Substitutions in a minibinder against a Spy/CpxP family chaperone

The binder covered a largely helical surface of the Spy/CpxP family protein refolding chaperone from Undibacterium jejuense, where methionines offered flexible, oily patches among arginines and histidines. The binder was a 75-residue minibinder with three helices. Every structure and every effect on binding described here was computed, and none was measured.

Target sequence: MKNIPQTLLMGLIFAASTATSMAYAQMSASASMGPSNPDMMRAHSAENAEKMKEHMAKHQAEMHDKLKITSAQESAWTSFTQAMIPTNMPERPQEKDIEKLSTPDRMTLALERMKQHEAFMQTRLKAVKSLYAILTPEQQKTFDESHNRMRKDMQERMAKQMDRDGK

Starting binder: MSVSEKEIKKIFEKVLDVLLEDFDKGVKDYLREPLDNYYEMLKVTIQMNPEKFSSKKAVYQFQFNFLLDYVEFAK

Predicted structure:
């Protein structure tokens, strides 16, 4: 019950997603500034997924060293890194194809894409929990400090952006 | 005074710029797609609650806080 505000916000987001699917089609055109045909769009998405996989591998290697993962922990570490690999991201449809869909079909598409992203986040969360449970207290502290540092850095940059925009 | 739709979009783009600043182009493009899926929901939420989102600061904070957690999963 203490997490009701977060659960209520997520529930509100899901309820609003059906109302926003029409505008999702309009936004897809600006968000998918890449290629205009399905074959090029699929190739572009695959290239970006490979770039993300390379980024994740570098980050994972750095975190492995930073946490001083022991030989006893390597099996859990490997399971964690496998779960973090981005997979199964659906190709974004072209805007001209989205415009041909009925309103209910556009809303259905938007809902399905949001559900896929949520499922991806749930998989990553499960992996983080499983790893965290086998870390020592000192390793947990290092893990938390690294993520807190990242969040603080982003918050500081956002504060500067808000100042530049004149609030 | 409510924040206009154009300003809601402008702020969303600036929030993404901040969140994705440290990534190279391919990773930015990869992460951008799932984040863009949330724009319409964020926009509607802001528009339906004009008293809560009456300043640019309120719109910045809402969009940033919502999207920040997703980027944490990516780092």
């Amino acid at each position: 019950m203490k997490n009701i505000p977060q659960t209520l916000l997520m529930g509100l987001i899901f309820a609003a997603s059906t109302a926003t699917s029409m505008a999702y089609a309009q936004m897809s055109a600006s968000a998918s500034m890449g290629p205009s045909n399905p074959d090029m769009m699929r190739a572009h998405s695959a290239e970006n997924a490979e770039k993300m996989k390379e980024h994740m591998a570098k980050h994972q290697a750095e975190m492995h060293d930073k946490l001083k993962i022991t030989s006893a922990q390597e099996s859990a570490w490997t399971s964690f890194t496998q779960a973090m690999i981005p997979t199964n991201m659906p190709e974004r449809p072209q805007e001209k194809d989205i415009e041909k869909l009925s309103t209910p079909d556009r809303m259905t598409l938007a809902l399905e894409r949001m559900k896929q992203h949520e499922a991806f986040m749930q998989t990553r969360l499960k992996a983080v929990k499983s790893l965290y449970a086998i870390l020592t207290p000192e390793q947990q502290k290092t893990f938390d400090e690294s993520h807190n540092r990242m969040r603080k850095d982003m918050q500081e940059r956002m504060a500067k952006q808000m100042d530049r925009d004149g609030k | 005074m409510s924040v206009s739709e154009k300003e809601i979009k402008k702020i969303f783009e600036k929030v993404l710029d901040v969140l994705l600043e440290d990534f190279d182009k391919g990773v930015k493009d990869y992460l951008r797609e799932p984040l863009d899926n949330y724009y319409e929901m964020l926009k509607v939420t802001i528009q339906m609650n004009p008293e809560k989102f009456s300043s640019k600061k309120a719109v910045y904070q809402f969009q940033f806080n919502f999207l920040l957690d997703y980027v944490e999963f990516a780092k």

Each variant was made from the current lead, initially the starting binder, and compared with it. All substitutions were in the binder.

The first variant, Gly26Thr + Phe64Leu, was predicted to worsen binding. In the third helix, Phe64 had rested against target Met154, Gln155 and Met158, whereas the smaller leucine reached only Met158. Thr26, in the second helix, settled against target Lys51 as the binder shifted. Reduced coverage of the methionines was a plausible cause.

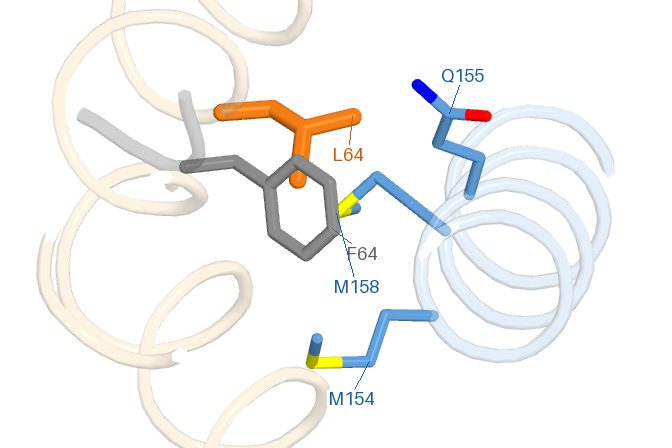
Phe64Leu beside target Met154, Gln155 and Met158, with the old side chain gray, the new one orange and target residues blue. Each close-up shows one of several predicted models, with close polar atoms joined by dashes; a bond that most other predictions lack is treated as absent in the text.

Binding was evaluated for Asn37Ser + Tyr60Arg + Leu68Met, which neither helped nor hurt in the prediction. In the second helix, serine traded Asn37's hydrogen bonds to target Tyr24, Arg92 and His117 for contact with Arg113. In the third, Arg60 kept target Met158 and Met162 but lost the tyrosine's hydrogen bond to Asp165, while Met68 retained the leucine's partners. New hydrogen bonds elsewhere may have compensated.

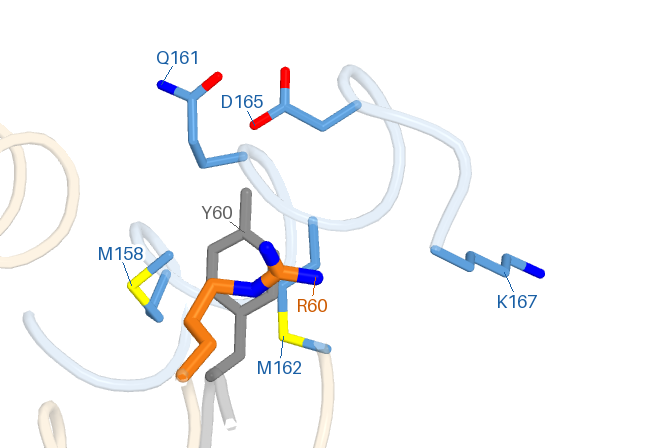
Tyr60Arg with target Met158, Gln161, Met162 and Asp165.

The modelled complex bearing Glu33Asp + Lys56Glu was likely no different in strength from the current lead's. The shorter acid at position 33, in the second helix, kept the salt bridge to target Arg113 but lost a hydrogen bond to Arg92's backbone. Glu56 formed a salt bridge with target Lys167, which the like-charged lysine had only grazed.

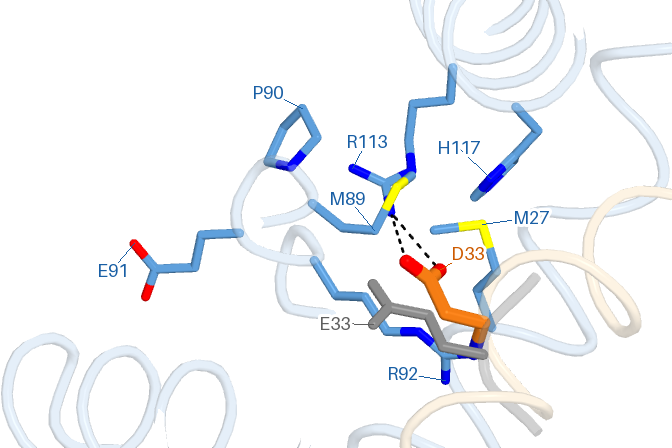
Glu33Asp with target Arg92, Arg113 and His117.

The predicted consequence of Leu68Trp + Glu72Thr was preserved binding. Late in the third helix, tryptophan kept target Arg151 and Met154 and exchanged Gln155 for Met150. Threonine gave up Glu72's contacts, including its salt bridge to target Arg151. The large ring may have offset that loss.

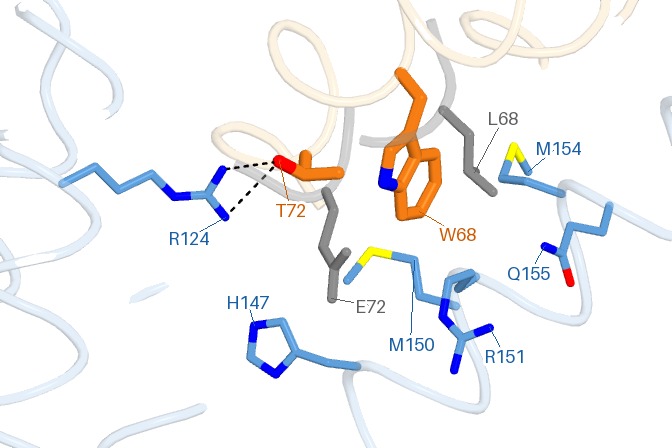
Leu68Trp + Glu72Thr with target His147, Met150, Arg151 and Met154.

When Asn37Tyr + Phe64Arg was introduced, the predicted complex was far weaker, and the binder could not be placed reliably. The pair replaced a small hydrogen-bonding residue with a bulky ring and put a charge where phenylalanine had covered target methionines. Either could have been responsible.

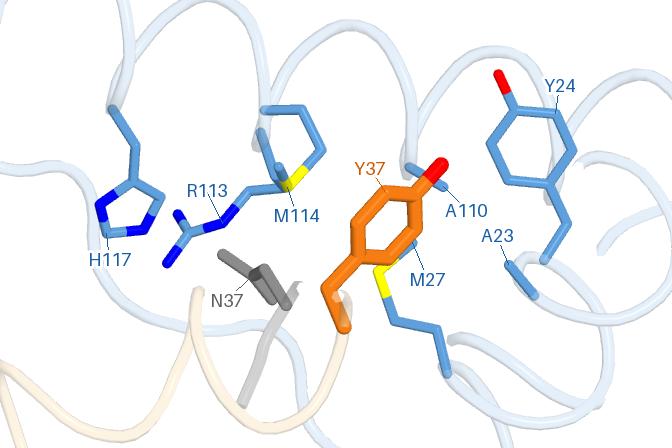
Asn37Tyr with target Tyr24, Arg113, Met114 and His117.

With Glu21Gln + Tyr60Met + Phe64Leu, predicted binding worsened, and the binder's position was again uncertain. The variant removed the first-helix charge that had paired with target Arg157, along with both aromatic rings over Met158. Their separate effects could not be resolved.

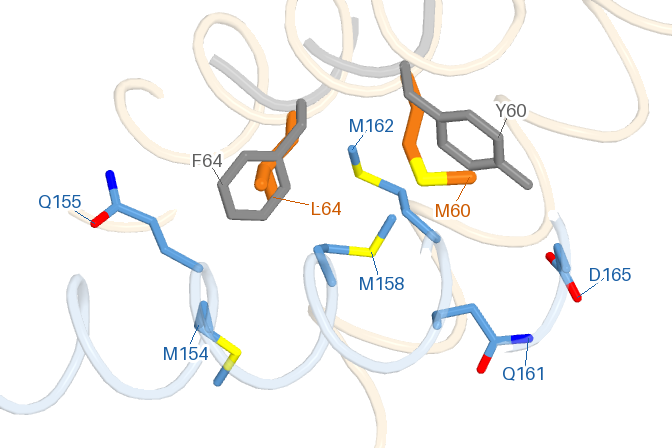
Tyr60Met + Phe64Leu with target Met154, Met158, Met162 and Asp165.

Lys9Val + Tyr60Arg hurt computed binding. Position 9, in the first helix, made no lasting target contact with either side chain. Arg60 again lost the hydrogen bond to target Asp165, but it had been tolerated in the earlier combination, so that loss did not fully explain the result.

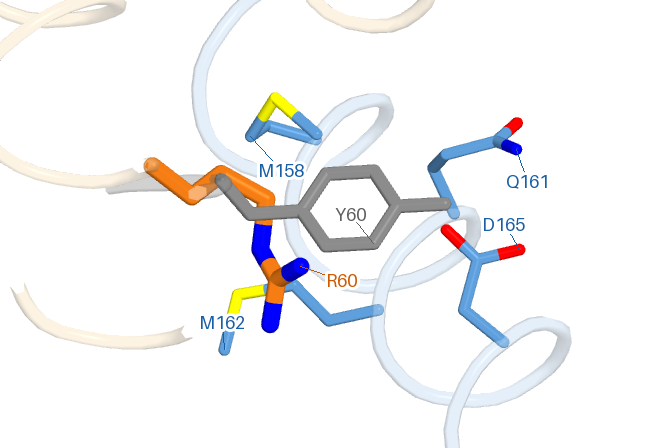
Tyr60Arg near target Met158, Met162 and Asp165.

The complex with Lys57Ala + Ala74Ser was expected to be about as tight as before. Alanine lost most of Lys57's contact with target Met162. In the binder's C-terminal tail, where Ala74 had only brushed the target, Ser74 made a backbone hydrogen bond to Arg124. The starting binder remained the current lead.

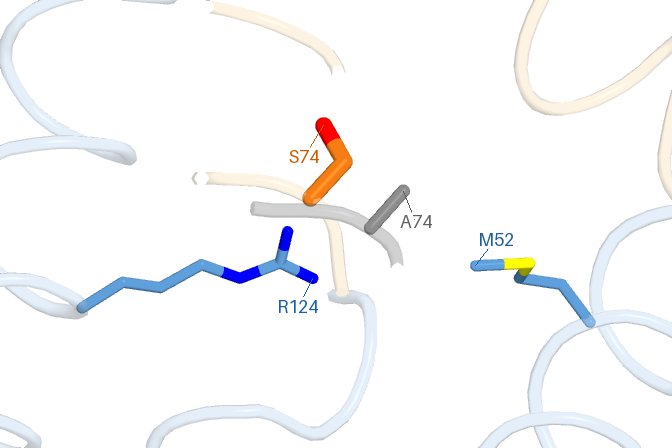
Ala74Ser with target Met52 and Arg124.

Asn37Lys + Lys75Leu had the predicted consequence of strengthened binding. Lys37 gave up the asparagine's hydrogen bonds and lay against target Arg92, despite their like charges. At the C-terminus, Lys75 had touched target Met150 and Met154 and made a backbone hydrogen bond to His59; leucine only skimmed Met52, Met56, Met84 and Arg124. The binder shifted, and these contacts did not explain the gain. This variant became the current lead.

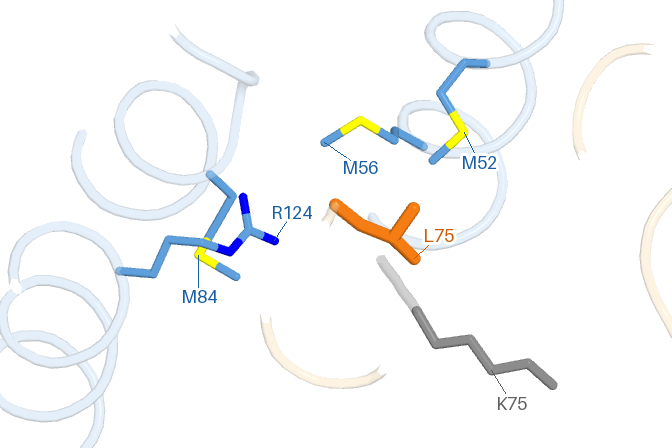
Lys75Leu with target Met52, Met56, Met84 and Arg124, the old binder laid onto the new pose.

When Lys10Arg + Glu33Asn + Ala74Ile was introduced, the modelled complex was far tighter. Positions 10 and 33 had lacked stable contacts in the current lead. Now Arg10, in the first helix, formed a salt bridge with target Asp165, and Asn33 hydrogen-bonded to Asn88 and the Met89 backbone in a target loop. Ile74 nestled against target Met52, Met56 and Pro86, a nonpolar patch probably beyond alanine's reach, and its backbone bonded to His55. As the binder shifted, Lys37 also escaped target Arg92. No single substitution could be credited, and all three were carried forward in the new current lead.

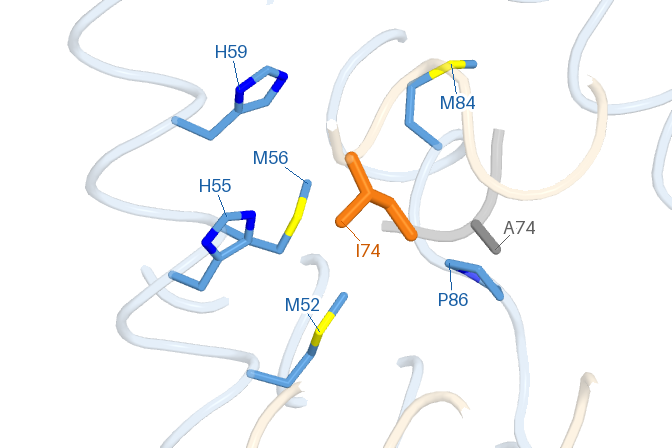
Ala74Ile with target Met52, His55, Met56 and Pro86, the old binder laid onto the new pose.

For Lys37Asn + Glu40Asp, predicted binding worsened sharply. Lys37 had stretched along target Met89, Glu91 and Arg113, but asparagine kept only Arg113, with a hydrogen bond. Asp40, also in the second helix, left target Ile98 for a salt bridge with Arg92. The new polar bonds apparently did not replace what the longer side chains had provided.

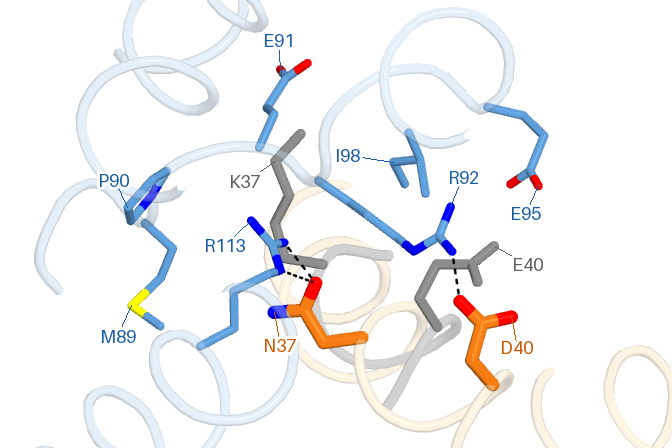
Lys37Asn + Glu40Asp with target Met89, Glu91, Arg92, Ile98 and Arg113.

Binding was computed for Val44Ile + Leu68His + Asp69Asn, which hurt it greatly. Ile44, in the second helix, still touched target Arg106 and Ala110, and His68 still touched Arg151 and Met154. Asn69 lost the aspartate's salt bridge to target Arg151 and its backbone bond to Arg124. A polar histidine may have suited the methionine poorly, although the binder also moved and the cause remained unclear.

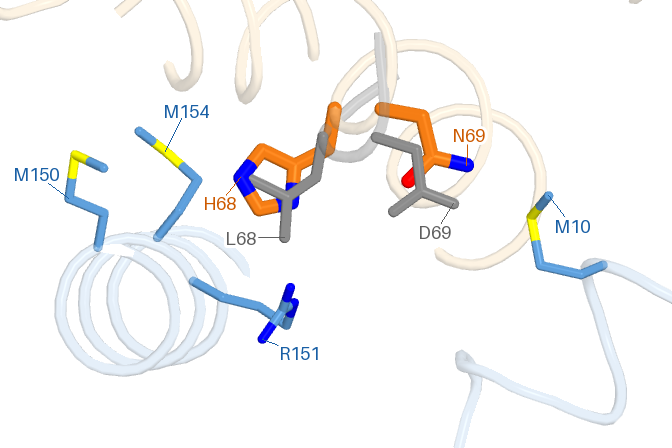
Leu68His + Asp69Asn with target Met150, Arg151 and Met154.

The modelled complex bearing Val27Trp + Lys56Arg was likely far looser. Early in the second helix, Val27 had fitted against target Lys51, Met52 and His55; tryptophan left Lys51 and extended to Met56 and His59. Its bulk may have displaced binder Phe23 and Tyr30, which both lost contacts. Arg56 also failed to keep the salt bridge that Lys56 made with target Asp165 in the current lead.

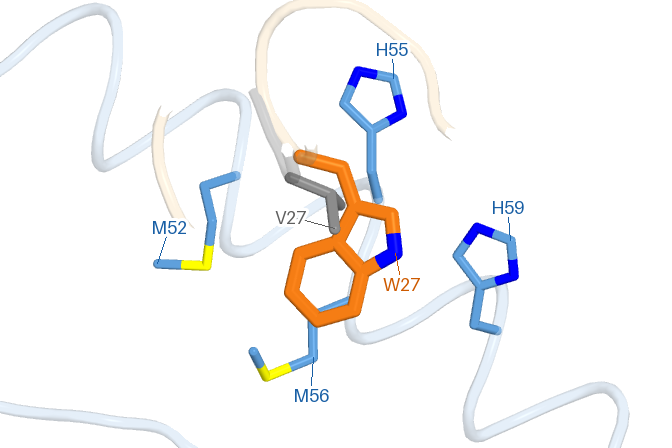
Val27Trp with target Met52, His55, Met56 and His59, the old binder laid onto the new pose.

The predicted consequence of Asp29Glu + Tyr60Trp was greatly weakened binding. Glu29, in the second helix, hydrogen-bonded to target His44 and Asn48, and Trp60 kept all the tyrosine's partners. These local contacts did not explain the decline, but the binder shifted, separating its Asn33 from target Asn88 and its Lys37 from Met89.

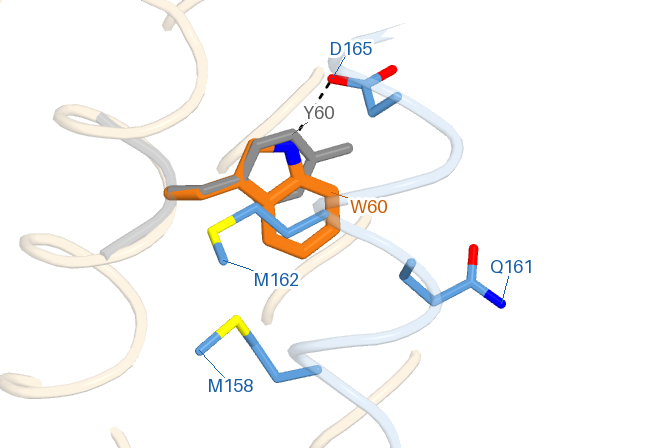
Tyr60Trp with target Met158, Gln161, Met162 and Asp165, the old binder laid onto the new pose.

When Asp69Asn + Ile74Leu was introduced, predicted binding was essentially unchanged. Asn69 replaced the salt bridge to target Arg151 with a hydrogen bond, and Leu74 reproduced the isoleucine's contacts. Binder Asn33 lost target Asn88 here too, so neither that loss nor Asp69Asn was likely to explain the earlier declines alone. The current lead was retained.

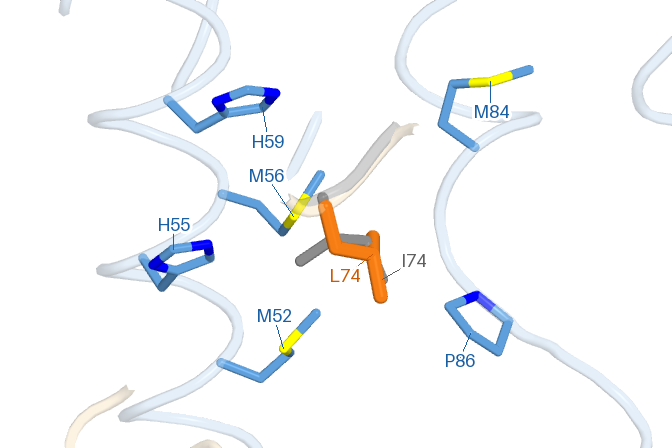
Ile74Leu with target Met52, His55, Met56 and Pro86.

The best design overall carried Lys10Arg + Glu33Asn + Asn37Lys + Ala74Ile + Lys75Leu. It had a confidently modelled interface and was predicted to bind far better than the start.

Final binder: MSVSEKEIKRIFEKVLDVLLEDFDKGVKDYLRNPLDKYYEMLKVTIQMNPEKFSSKKAVYQFQFNFLLDYVEFIL

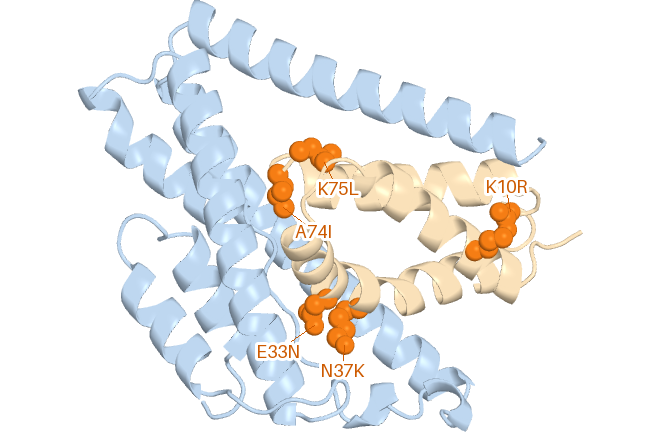
The final complex, with the target pale blue, the binder pale orange and side chains differing from the start as orange spheres.

The predictions favored nonpolar cover for the target's methionines: binder Phe64 and Tyr60 over the stretch from Met154 to Met162, compact Val27 beside Met52, and isoleucine or leucine at 74 against Met52, Met56 and Pro86. In the final model, the tail's Phe73 also met target Phe80, Met84 and Val128, and Leu75 met Met150 and Met154. The favored polar arrangement placed binder Arg10 and Lys56 at target Asp165, acids at Arg157 and Arg151, and Asn33 and the long Lys37 along the loop from Asn88 to Glu91. Individual salt bridges to target Arg151 appeared dispensable, and position 68 tolerated methionine or tryptophan in the starting background.

The predictions argued against replacing Phe64 with leucine or arginine, putting tryptophan at 27 or 60, shortening Lys37 and Glu40 together, and placing histidine at 68. Every substitution was tested alongside others, so these preferences remained inferences from combinations.